The target is a bacterial peptidase M15A C-terminal domain-containing protein: MGDLSPHFSRSEFVCKHCGMGAPVDRRLVDVLERIRAITGKPLVIVSGSRCIPHNRAVGGVPNSRHVAGQAADIAAERATGAQARAAGATGVGLKGPWAVHVDVRRTSPATWRY

The starting binder is an antibody Fv: VH: QVQLQESGPGLVKPSETLSLTCTVSGFSISDGLWHWVRQAPGKGLEWLGVIFHDGGTIYNTPFTSRLTISVDTSKNQFSLKLSSVTAADTAVYYCARQDYDYSYHWGQGTLVTVSS VL: EIVLTQSPDFQSVTPKEKVTITCRASQSVYDLLHWYQQKPDQSPKLLIKHASTLESGIPSRFSGSGSGTDFTLTINSLEAEDAATYYCQQNYSTTITFGQGTKLEIK

The predicted pose of the binder on its target:
Amino acid sequence: MGDLSPHFSRSEFVCKHCGMGAPVDRRLVDVLERIRAITGKPLVIVSGSRCIPHNRAVGGVPNSRHVAGQAADIAAERATGAQARAAGATGVGLKGPWAVHVDVRRTSPATWRY
Amino acid sequence: QVQLQESGPGLVKPSETLSLTCTVSGFSISDGLWHWVRQAPGKGLEWLGVIFHDGGTIYNTPFTSRLTISVDTSKNQFSLKLSSVTAADTAVYYCARQDYDYSYHWGQGTLVTVSS
Amino acid sequence: EIVLTQSPDFQSVTPKEKVTITCRASQSVYDLLHWYQQKPDQSPKLLIKHASTLESGIPSRFSGSGSGTDFTLTINSLEAEDAATYYCQQNYSTTITFGQGTKLEIK
């Protein structure tokens, strides 16, 4: 049992630079729980919230969903892009068939490849 | 001690709506994924869809226009409605809980016959 | 839609024999393939999840192997109670599909 949801804790999403970052958006946690439920496999959060300095250091755009706590990068070979979209992710970045970035953008849904 | 019990009419007329309820005991319906699966007599298993406790659904493609799955957390139940039925919808209908570690608990199944 | 094709459709076997059932997917499902047992007039029962992980409470004579498109369920020393129909099932796509089933009969 995590402190955000059954399978996710705040510590998995903290900024790697400052150890904090924006609070994780509840909609993102709900999407990640659905993805995990669909596959039955644990998700590995590679990058969650980013503070502004860290976002710049990794080449993120100024309005990155990571800065707002609305995005997570996850390890490949966990869930497909189609599964992430079915779970309610509105931004999905792919490496091969795998979702490696998910976000809960309120703009038009987008899927892209790295 | 976890139990799922399907209930509803065993006979439905063609063109009408098949309606089933799954009553869950032994744990909360807010915890897990809730599936409907059917099996025509002498045939294999066919997945119909799943509902999350928060109301999100995923339906099998052939059923997207006819199928509604819903959850009632206050009654610890989830339900199936399948509209415009034909004889091809005659089957044993199972409800099932999937947990987050991909383990399943199944109901006993209930036969629904579609006949004039 | 991902089609799962099992082989054989039917097998009559002697107790204590090793039994192998195969499942072929029409495209890669990686390790997102699972095996079920269904005895006559009973609900399906999960045996193996994620290709090779034995479900809690399932006897160790059952095992699974494979990845991608080709998967195998093995029963190492068949018991009379193993008479059942066995199904493979994938959840790689959002539309879950089952194989057509393999019926094992004990002689």

Binder residues carry H: or L: for the heavy or light chain, and target residues have no prefix. Numbering runs sequentially along each chain and follows no antibody scheme. Every structure and binding effect described here is computed rather than measured.

The site centres on a helical stretch from Arg34 to Thr39, followed by Gly40 and Lys41 in a loop. Beside it lie Thr80, a second helical stretch bearing Ala82, Gln83 and Ala86, and the strand residue Trp98. The heavy chain mainly covers Arg34 to Ile38, while the light chain reaches from Ile38 across the rest. Each trial makes one replacement in the incumbent, the best design so far.

## Trial 1: H:L33F

H:Leu33, in CDR-H1, rests against Ala37 and is replaced by phenylalanine. The variant is predicted to be less able to bind the target. No reliable pose emerges, but a plausible reason is that the helix lies too close here to admit a bulkier, stiffer side chain.

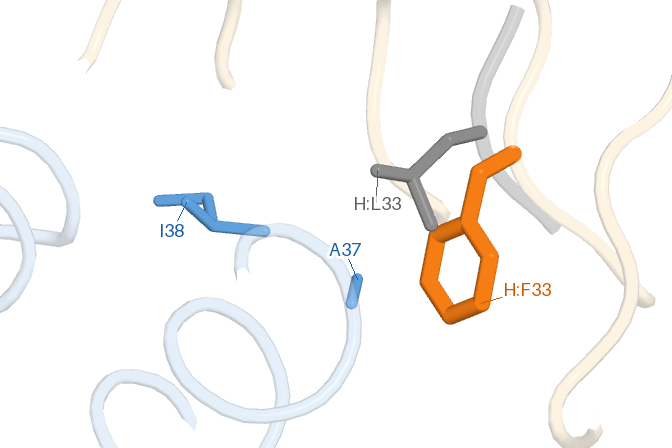
H:L33F beside Ala37 and Ile38, with the old side chain in gray, the new one in orange and target residues in blue. Throughout, dashed lines are the polar contacts of just the one model drawn; the discussion ignores those that don't recur across predictions.

## Trial 2: L:Y92M

In CDR-L3, L:Tyr92 touches Thr80 and Trp98, and its backbone hydrogen-bonds to Gln83. With methionine here, the binder is expected to underperform the incumbent. Its placement is too uncertain to read contacts from. Flexible methionine may settle poorly on this surface, although one replacement cannot separate the cost of adding it from that of losing tyrosine.

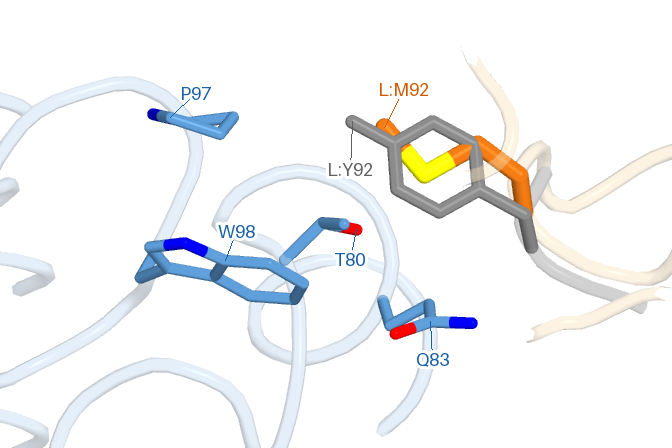
L:Y92M with Thr80, Gln83, Pro97 and Trp98.

## Trial 3: H:D54N

H:Asp54, in CDR-H2, forms a salt bridge with Arg34 and is changed to asparagine. What follows is a predicted impairment of binding, with no dependable pose. Asparagine has nearly the same shape but no charge, which suggests that the attraction to arginine matters.

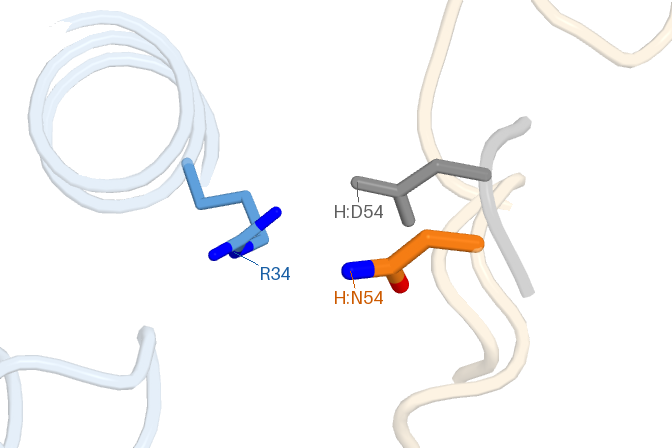
H:D54N with Arg34.

## Trial 4: H:F52T

Threonine replaces H:Phe52, a CDR-H2 residue lying against Arg34 and Ile38. For modelled binding, the replacement is harmful. The new contacts cannot be assigned, but a short, polar side chain probably cannot cover the isoleucine and the arginine's hydrocarbon stem as the ring does.

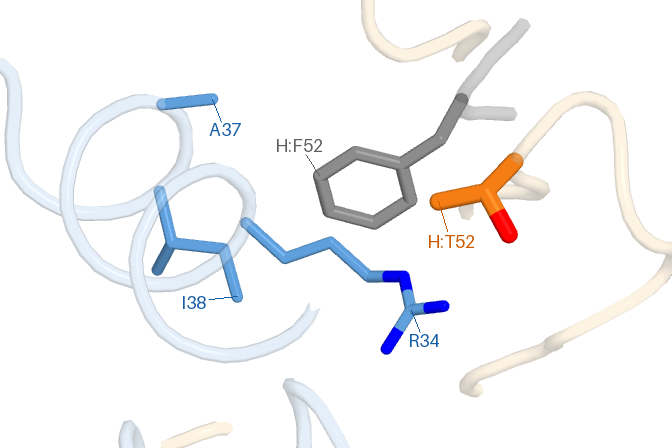
H:F52T with Arg34, Ala37 and Ile38.

## Trial 5: H:Y102V

H:Tyr102, in CDR-H3, lies over Gly40 and becomes valine. This is predicted to leave the binder less able to bind, so the starting design remains the incumbent. The pose is unresolved. Glycine leaves its backbone open to a flat ring, and valine may be too short to reach it.

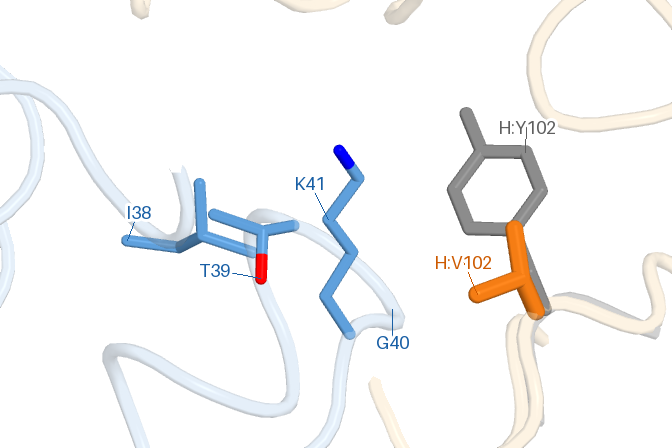
H:Y102V with Ile38, Thr39, Gly40 and Lys41.

## Trial 6: L:L32F

L:Leu32, in CDR-L1, touches Lys41. The binder carrying phenylalanine here far outperforms the incumbent in predicted binding, and L:L32F is carried forward.

The ring keeps the Lys41 contact and also reaches Thr39 and Trp98, while H:Tyr100 loses a backbone hydrogen bond to Arg36. Phenylalanine likely fills a space that leucine leaves partly empty, burying enough surface to outweigh that loss.

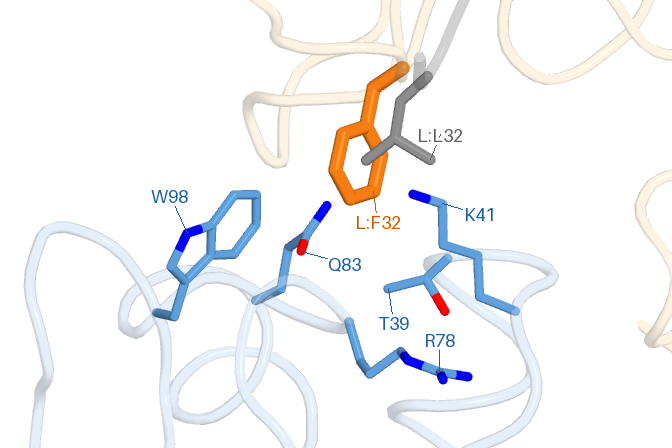
L:L32F with Thr39, Lys41, Arg78, Gln83 and Trp98.

## Trial 7: L:T94F

L:Thr94, in CDR-L3, meets Ala82, Gln83 and Ala86 and is changed to phenylalanine. No net effect on binding is predicted, and threonine stays.

The ring contacts Ile38 and Ala86. Elsewhere, H:Tyr100 regains its bond to Arg36 and L:Phe32 reaches Gln83, but H:Tyr102 leaves Gly40, L:Tyr92 loses its bond to Gln83, and H:Asp54 approaches the similarly charged Asp30. The gains and losses appear to cancel.

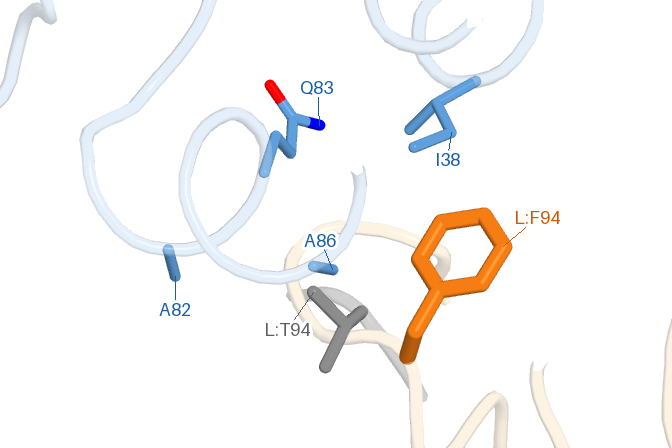
L:T94F with Ile38, Ala82, Gln83 and Ala86.

## Trial 8: L:H50Q

Glutamine replaces L:His50 of CDR-L2, which hydrogen-bonds to the Thr39 backbone and touches Gly40 and Lys41. For computed binding, this is inconsequential, and histidine is retained. Glutamine gives up the packing and bonds to the Gly40 backbone instead. Either polar side chain seems able to find a partner along this stretch of main chain.

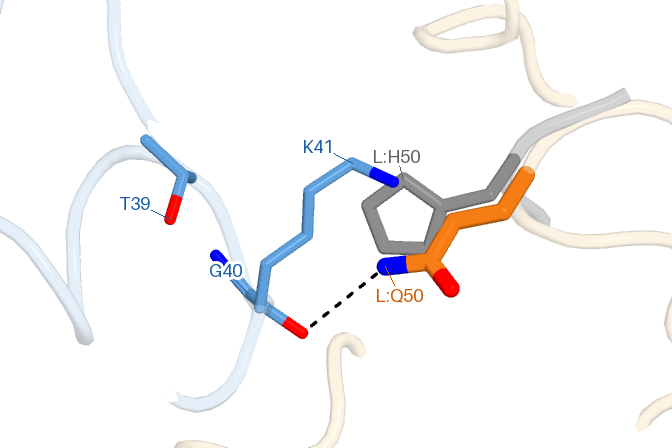
L:H50Q with Thr39, Gly40 and Lys41.

## Trial 9: H:I58F

H:Ile58, in CDR-H2, sits against Ile38 and becomes phenylalanine. The variant is expected to bind less well. The ring contacts Ala86 in place of Ile38, and L:Thr94 loses touch with Ala82. The extra bulk may disturb the region where the two chains meet the target together.

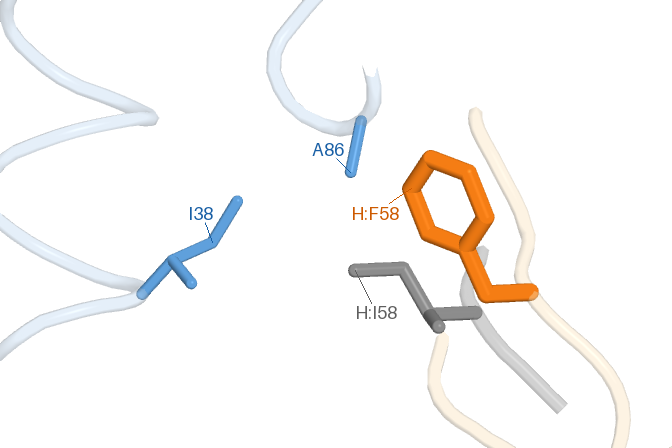
H:I58F with Ile38 and Ala86.

## Trial 10: H:Y100K

H:Tyr100, in CDR-H3, contacts His7 and Ala37. With lysine here, the binder underperforms the incumbent in modelled binding. Lysine keeps the His7 contact and makes a backbone hydrogen bond to Arg36, but no longer touches Ala37. The cost may come from that lost packing, or from bringing a positive charge near Arg36.

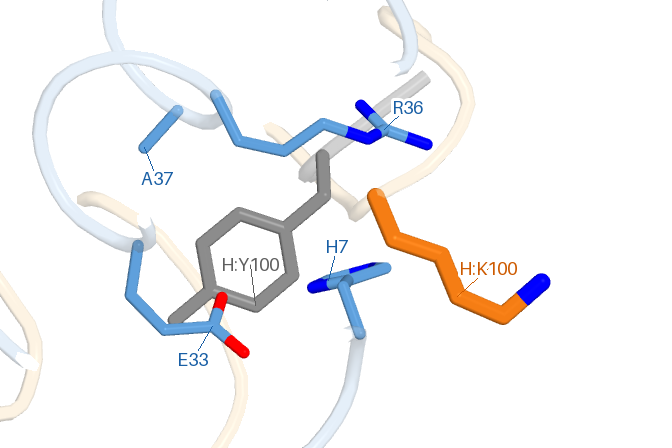
H:Y100K with His7, Glu33, Arg36 and Ala37.

## Trial 11: L:F32Y

L:Phe32, lodged among Thr39, Lys41 and Trp98, is changed to tyrosine. A large impairment of binding is predicted, and no trustworthy pose results. The only addition is a hydroxyl at the tip of the ring. In a snug space, that group could clash, or be stripped of water without finding a hydrogen-bond partner.

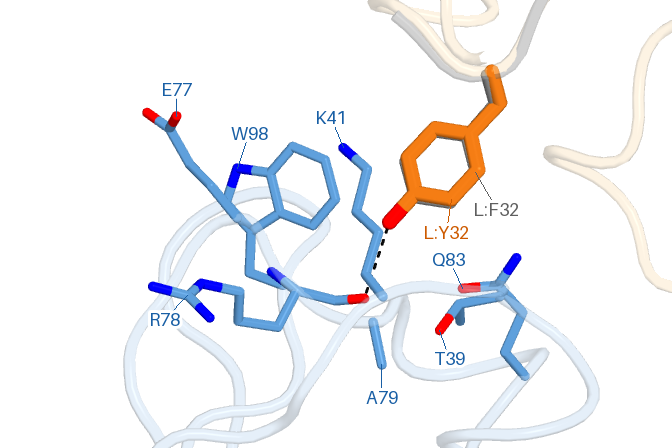
L:F32Y with nearby target residues including Thr39, Lys41, Arg78 and Trp98.

## Trial 12: L:N91D

L:Asn91, in CDR-L3, hydrogen-bonds to the Ile38 backbone and uses its own backbone to bond to Gln83. Replacing it with aspartate is very harmful to predicted binding, and the complex cannot be modelled with confidence. The asparagine amide probably donates its hydrogen bond to a carbonyl oxygen. Charged aspartate cannot donate, and would repel that oxygen.

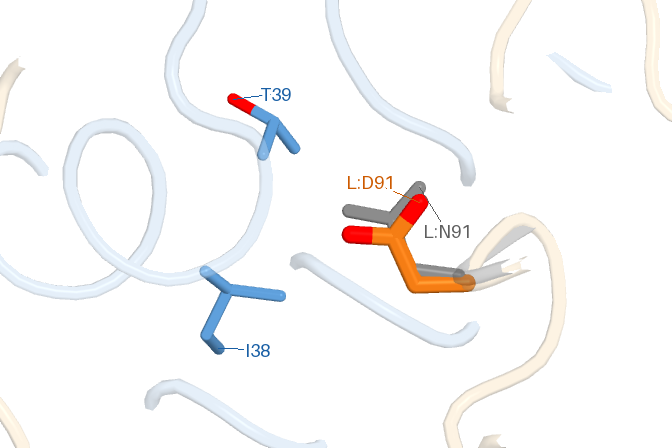
L:N91D with Ile38 and Thr39.

## Trial 13: H:G56F

H:Gly56, in CDR-H2, only grazes Arg34 and is replaced by phenylalanine. The variant is predicted to be better able to bind, so H:G56F joins L:L32F in the incumbent.

The ring spans Arg34, Ala86, Ala87 and Gly88, and probably helps by covering surface that glycine leaves unused. Other contacts shift too. H:Tyr100 recovers its backbone bond to Arg36, L:Phe32 gains contact with Gln83 as L:Thr94 loses it, and the backbone bond of L:Tyr92 moves from Gln83 to Thr80.

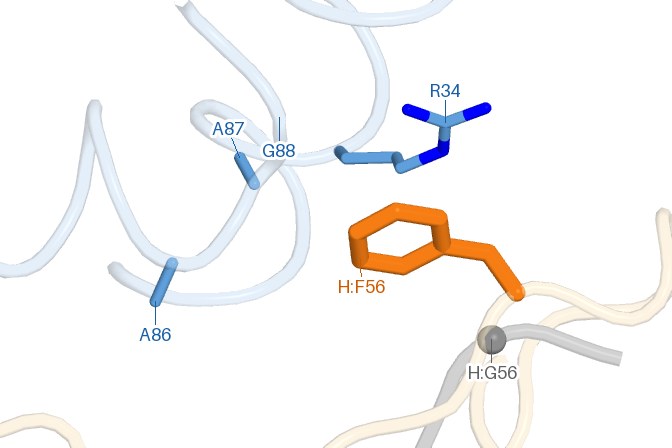
H:G56F with Arg34, Ala86, Ala87 and Gly88.

## Trial 14: L:T94F

L:Thr94 now touches only Ala86, and phenylalanine is tried in this new setting. The resulting binder falls far below the incumbent in predicted binding.

The new ring also touches Ala86, while H:Phe56 loses Gly88. That small change hardly explains so large a drop, but the two rings may compete for room around Ala86. The same replacement is neutral in trial 7, before H:G56F, so a result in one background need not transfer to another.

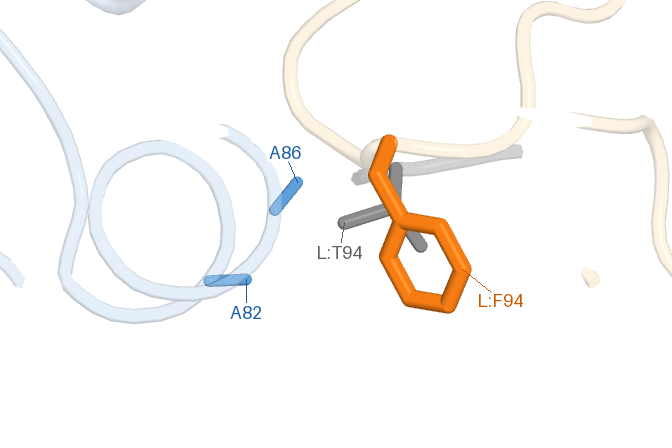
L:T94F with Ala82 and Ala86.

## Trial 15: H:Q98L

H:Gln98, in CDR-H3, hydrogen-bonds to the Ala37 backbone and is changed to leucine. What follows is a severe impairment of computed binding, without a reliable pose. Leucine's side chain cannot make that bond, so it may leave a polar backbone group covered but unpaired.

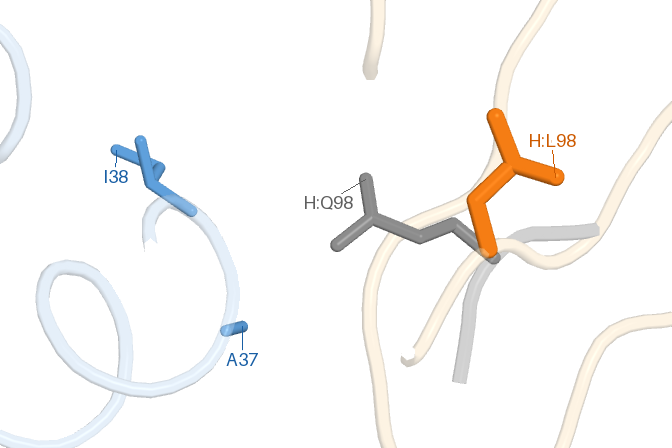
H:Q98L with Ala37 and Ile38.

## Trial 16: L:Y92A

Alanine replaces L:Tyr92, which now rests on Thr80 and bonds to it through its own backbone. For predicted binding, the replacement is beneficial, and it is carried forward.

The backbone bond survives, and L:Tyr30 and L:Phe32 both gain contact with Thr80, although H:Ile58 leaves Ile38. Removing the ring may let the neighbouring aromatics settle closer. The longer methionine of trial 2 might not free that room, though it is also tested without either added phenylalanine.

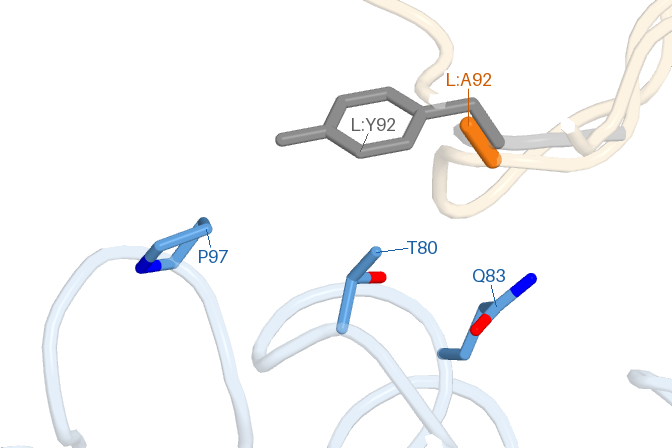
L:Y92A with Thr80, Gln83 and Pro97.

## Trial 17: H:Y100T

H:Tyr100 touches His7 and Ala37, with a backbone bond to Arg36, and becomes threonine. The variant is expected to be about as able to bind as the incumbent, which keeps its tyrosine. Threonine preserves all these contacts, so the ring seems dispensable. Unlike lysine, it stays against Ala37 and adds no charge.

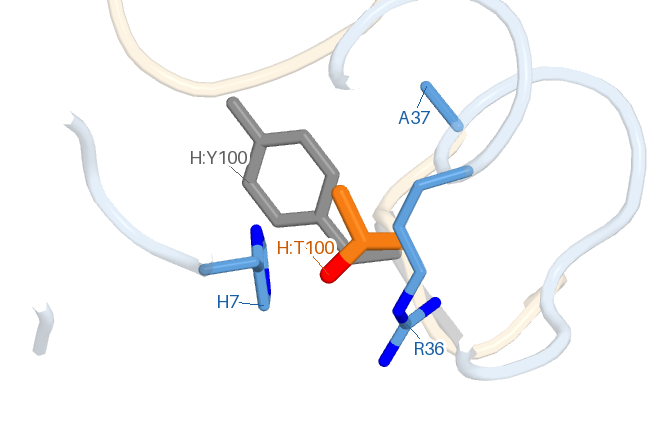
H:Y100T with His7, Arg36 and Ala37.

## Trial 18: H:Q98W

Tryptophan replaces H:Gln98, the partner of the Ala37 backbone. This binder greatly underperforms the incumbent in modelled binding. Tryptophan makes no lasting contact with the target, and H:Asp101 loses its salt bridge to Arg36. As with leucine, losing the glutamine's hydrogen bond is a likely cause, and the large ring may also distort CDR-H3.

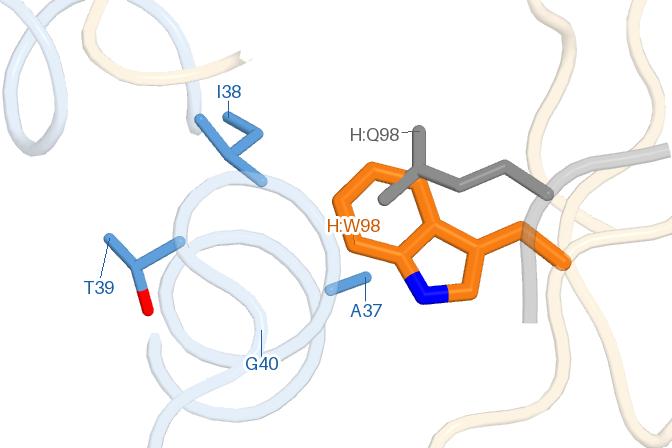
H:Q98W with Ala37, Ile38, Thr39 and Gly40.

## The resulting design

The best design of the series carries H:G56F + L:L32F + L:Y92A: VH: QVQLQESGPGLVKPSETLSLTCTVSGFSISDGLWHWVRQAPGKGLEWLGVIFHDGFTIYNTPFTSRLTISVDTSKNQFSLKLSSVTAADTAVYYCARQDYDYSYHWGQGTLVTVSS VL: EIVLTQSPDFQSVTPKEKVTITCRASQSVYDFLHWYQQKPDQSPKLLIKHASTLESGIPSRFSGSGSGTDFTLTINSLEAEDAATYYCQQNASTTITFGQGTKLEIK

It ranks far above the starting design in predicted binding, and its interface is modelled with confidence.

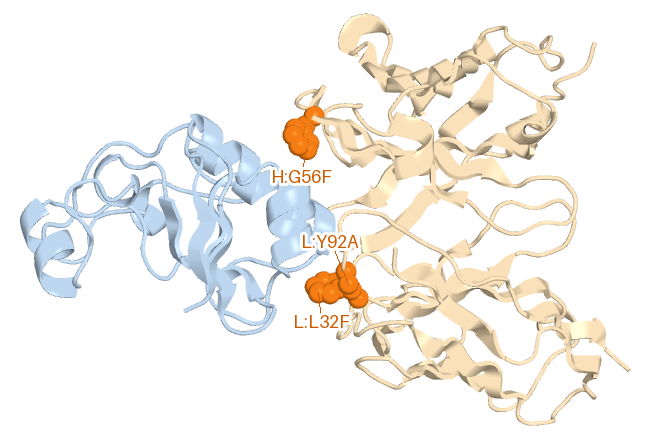
The whole final complex, with the target in pale blue, the binder in pale orange and the side chains that differ from the start as orange spheres.

## What this target wants

The predictions favor neutral hydrogen-bonding side chains facing the backbone from Ala37 to Gly40: glutamine at H:98, asparagine at L:91, and histidine or glutamine at L:50. Around them, aspartates pair with the target's positive charges. H:Asp54 appears to need its charge opposite Arg34, while H:Asp101 and L:Asp31 meet Arg36 and Lys41 but are not tested directly.

For packing, they favor phenylalanine at L:32 among Thr39, Lys41 and Trp98, at H:52 over Arg34 and Ile38, and at H:56 between Arg34 and Ala86. Leucine at H:33 and isoleucine at H:58 are preferred to phenylalanine. Tyrosine is preferred to valine at H:102, although its Gly40 contact is absent from the final model. With the added rings in place, alanine suits L:92, and either tyrosine or threonine serves at H:100.

The predictions argue against a hydroxyl on the L:32 ring, a negative charge at L:91, lysine at H:100 and hydrophobic replacements at H:98. They also disfavor phenylalanine at L:94 once H:Phe56 lies on Ala86, since added bulk appears to help only where there is still room for it.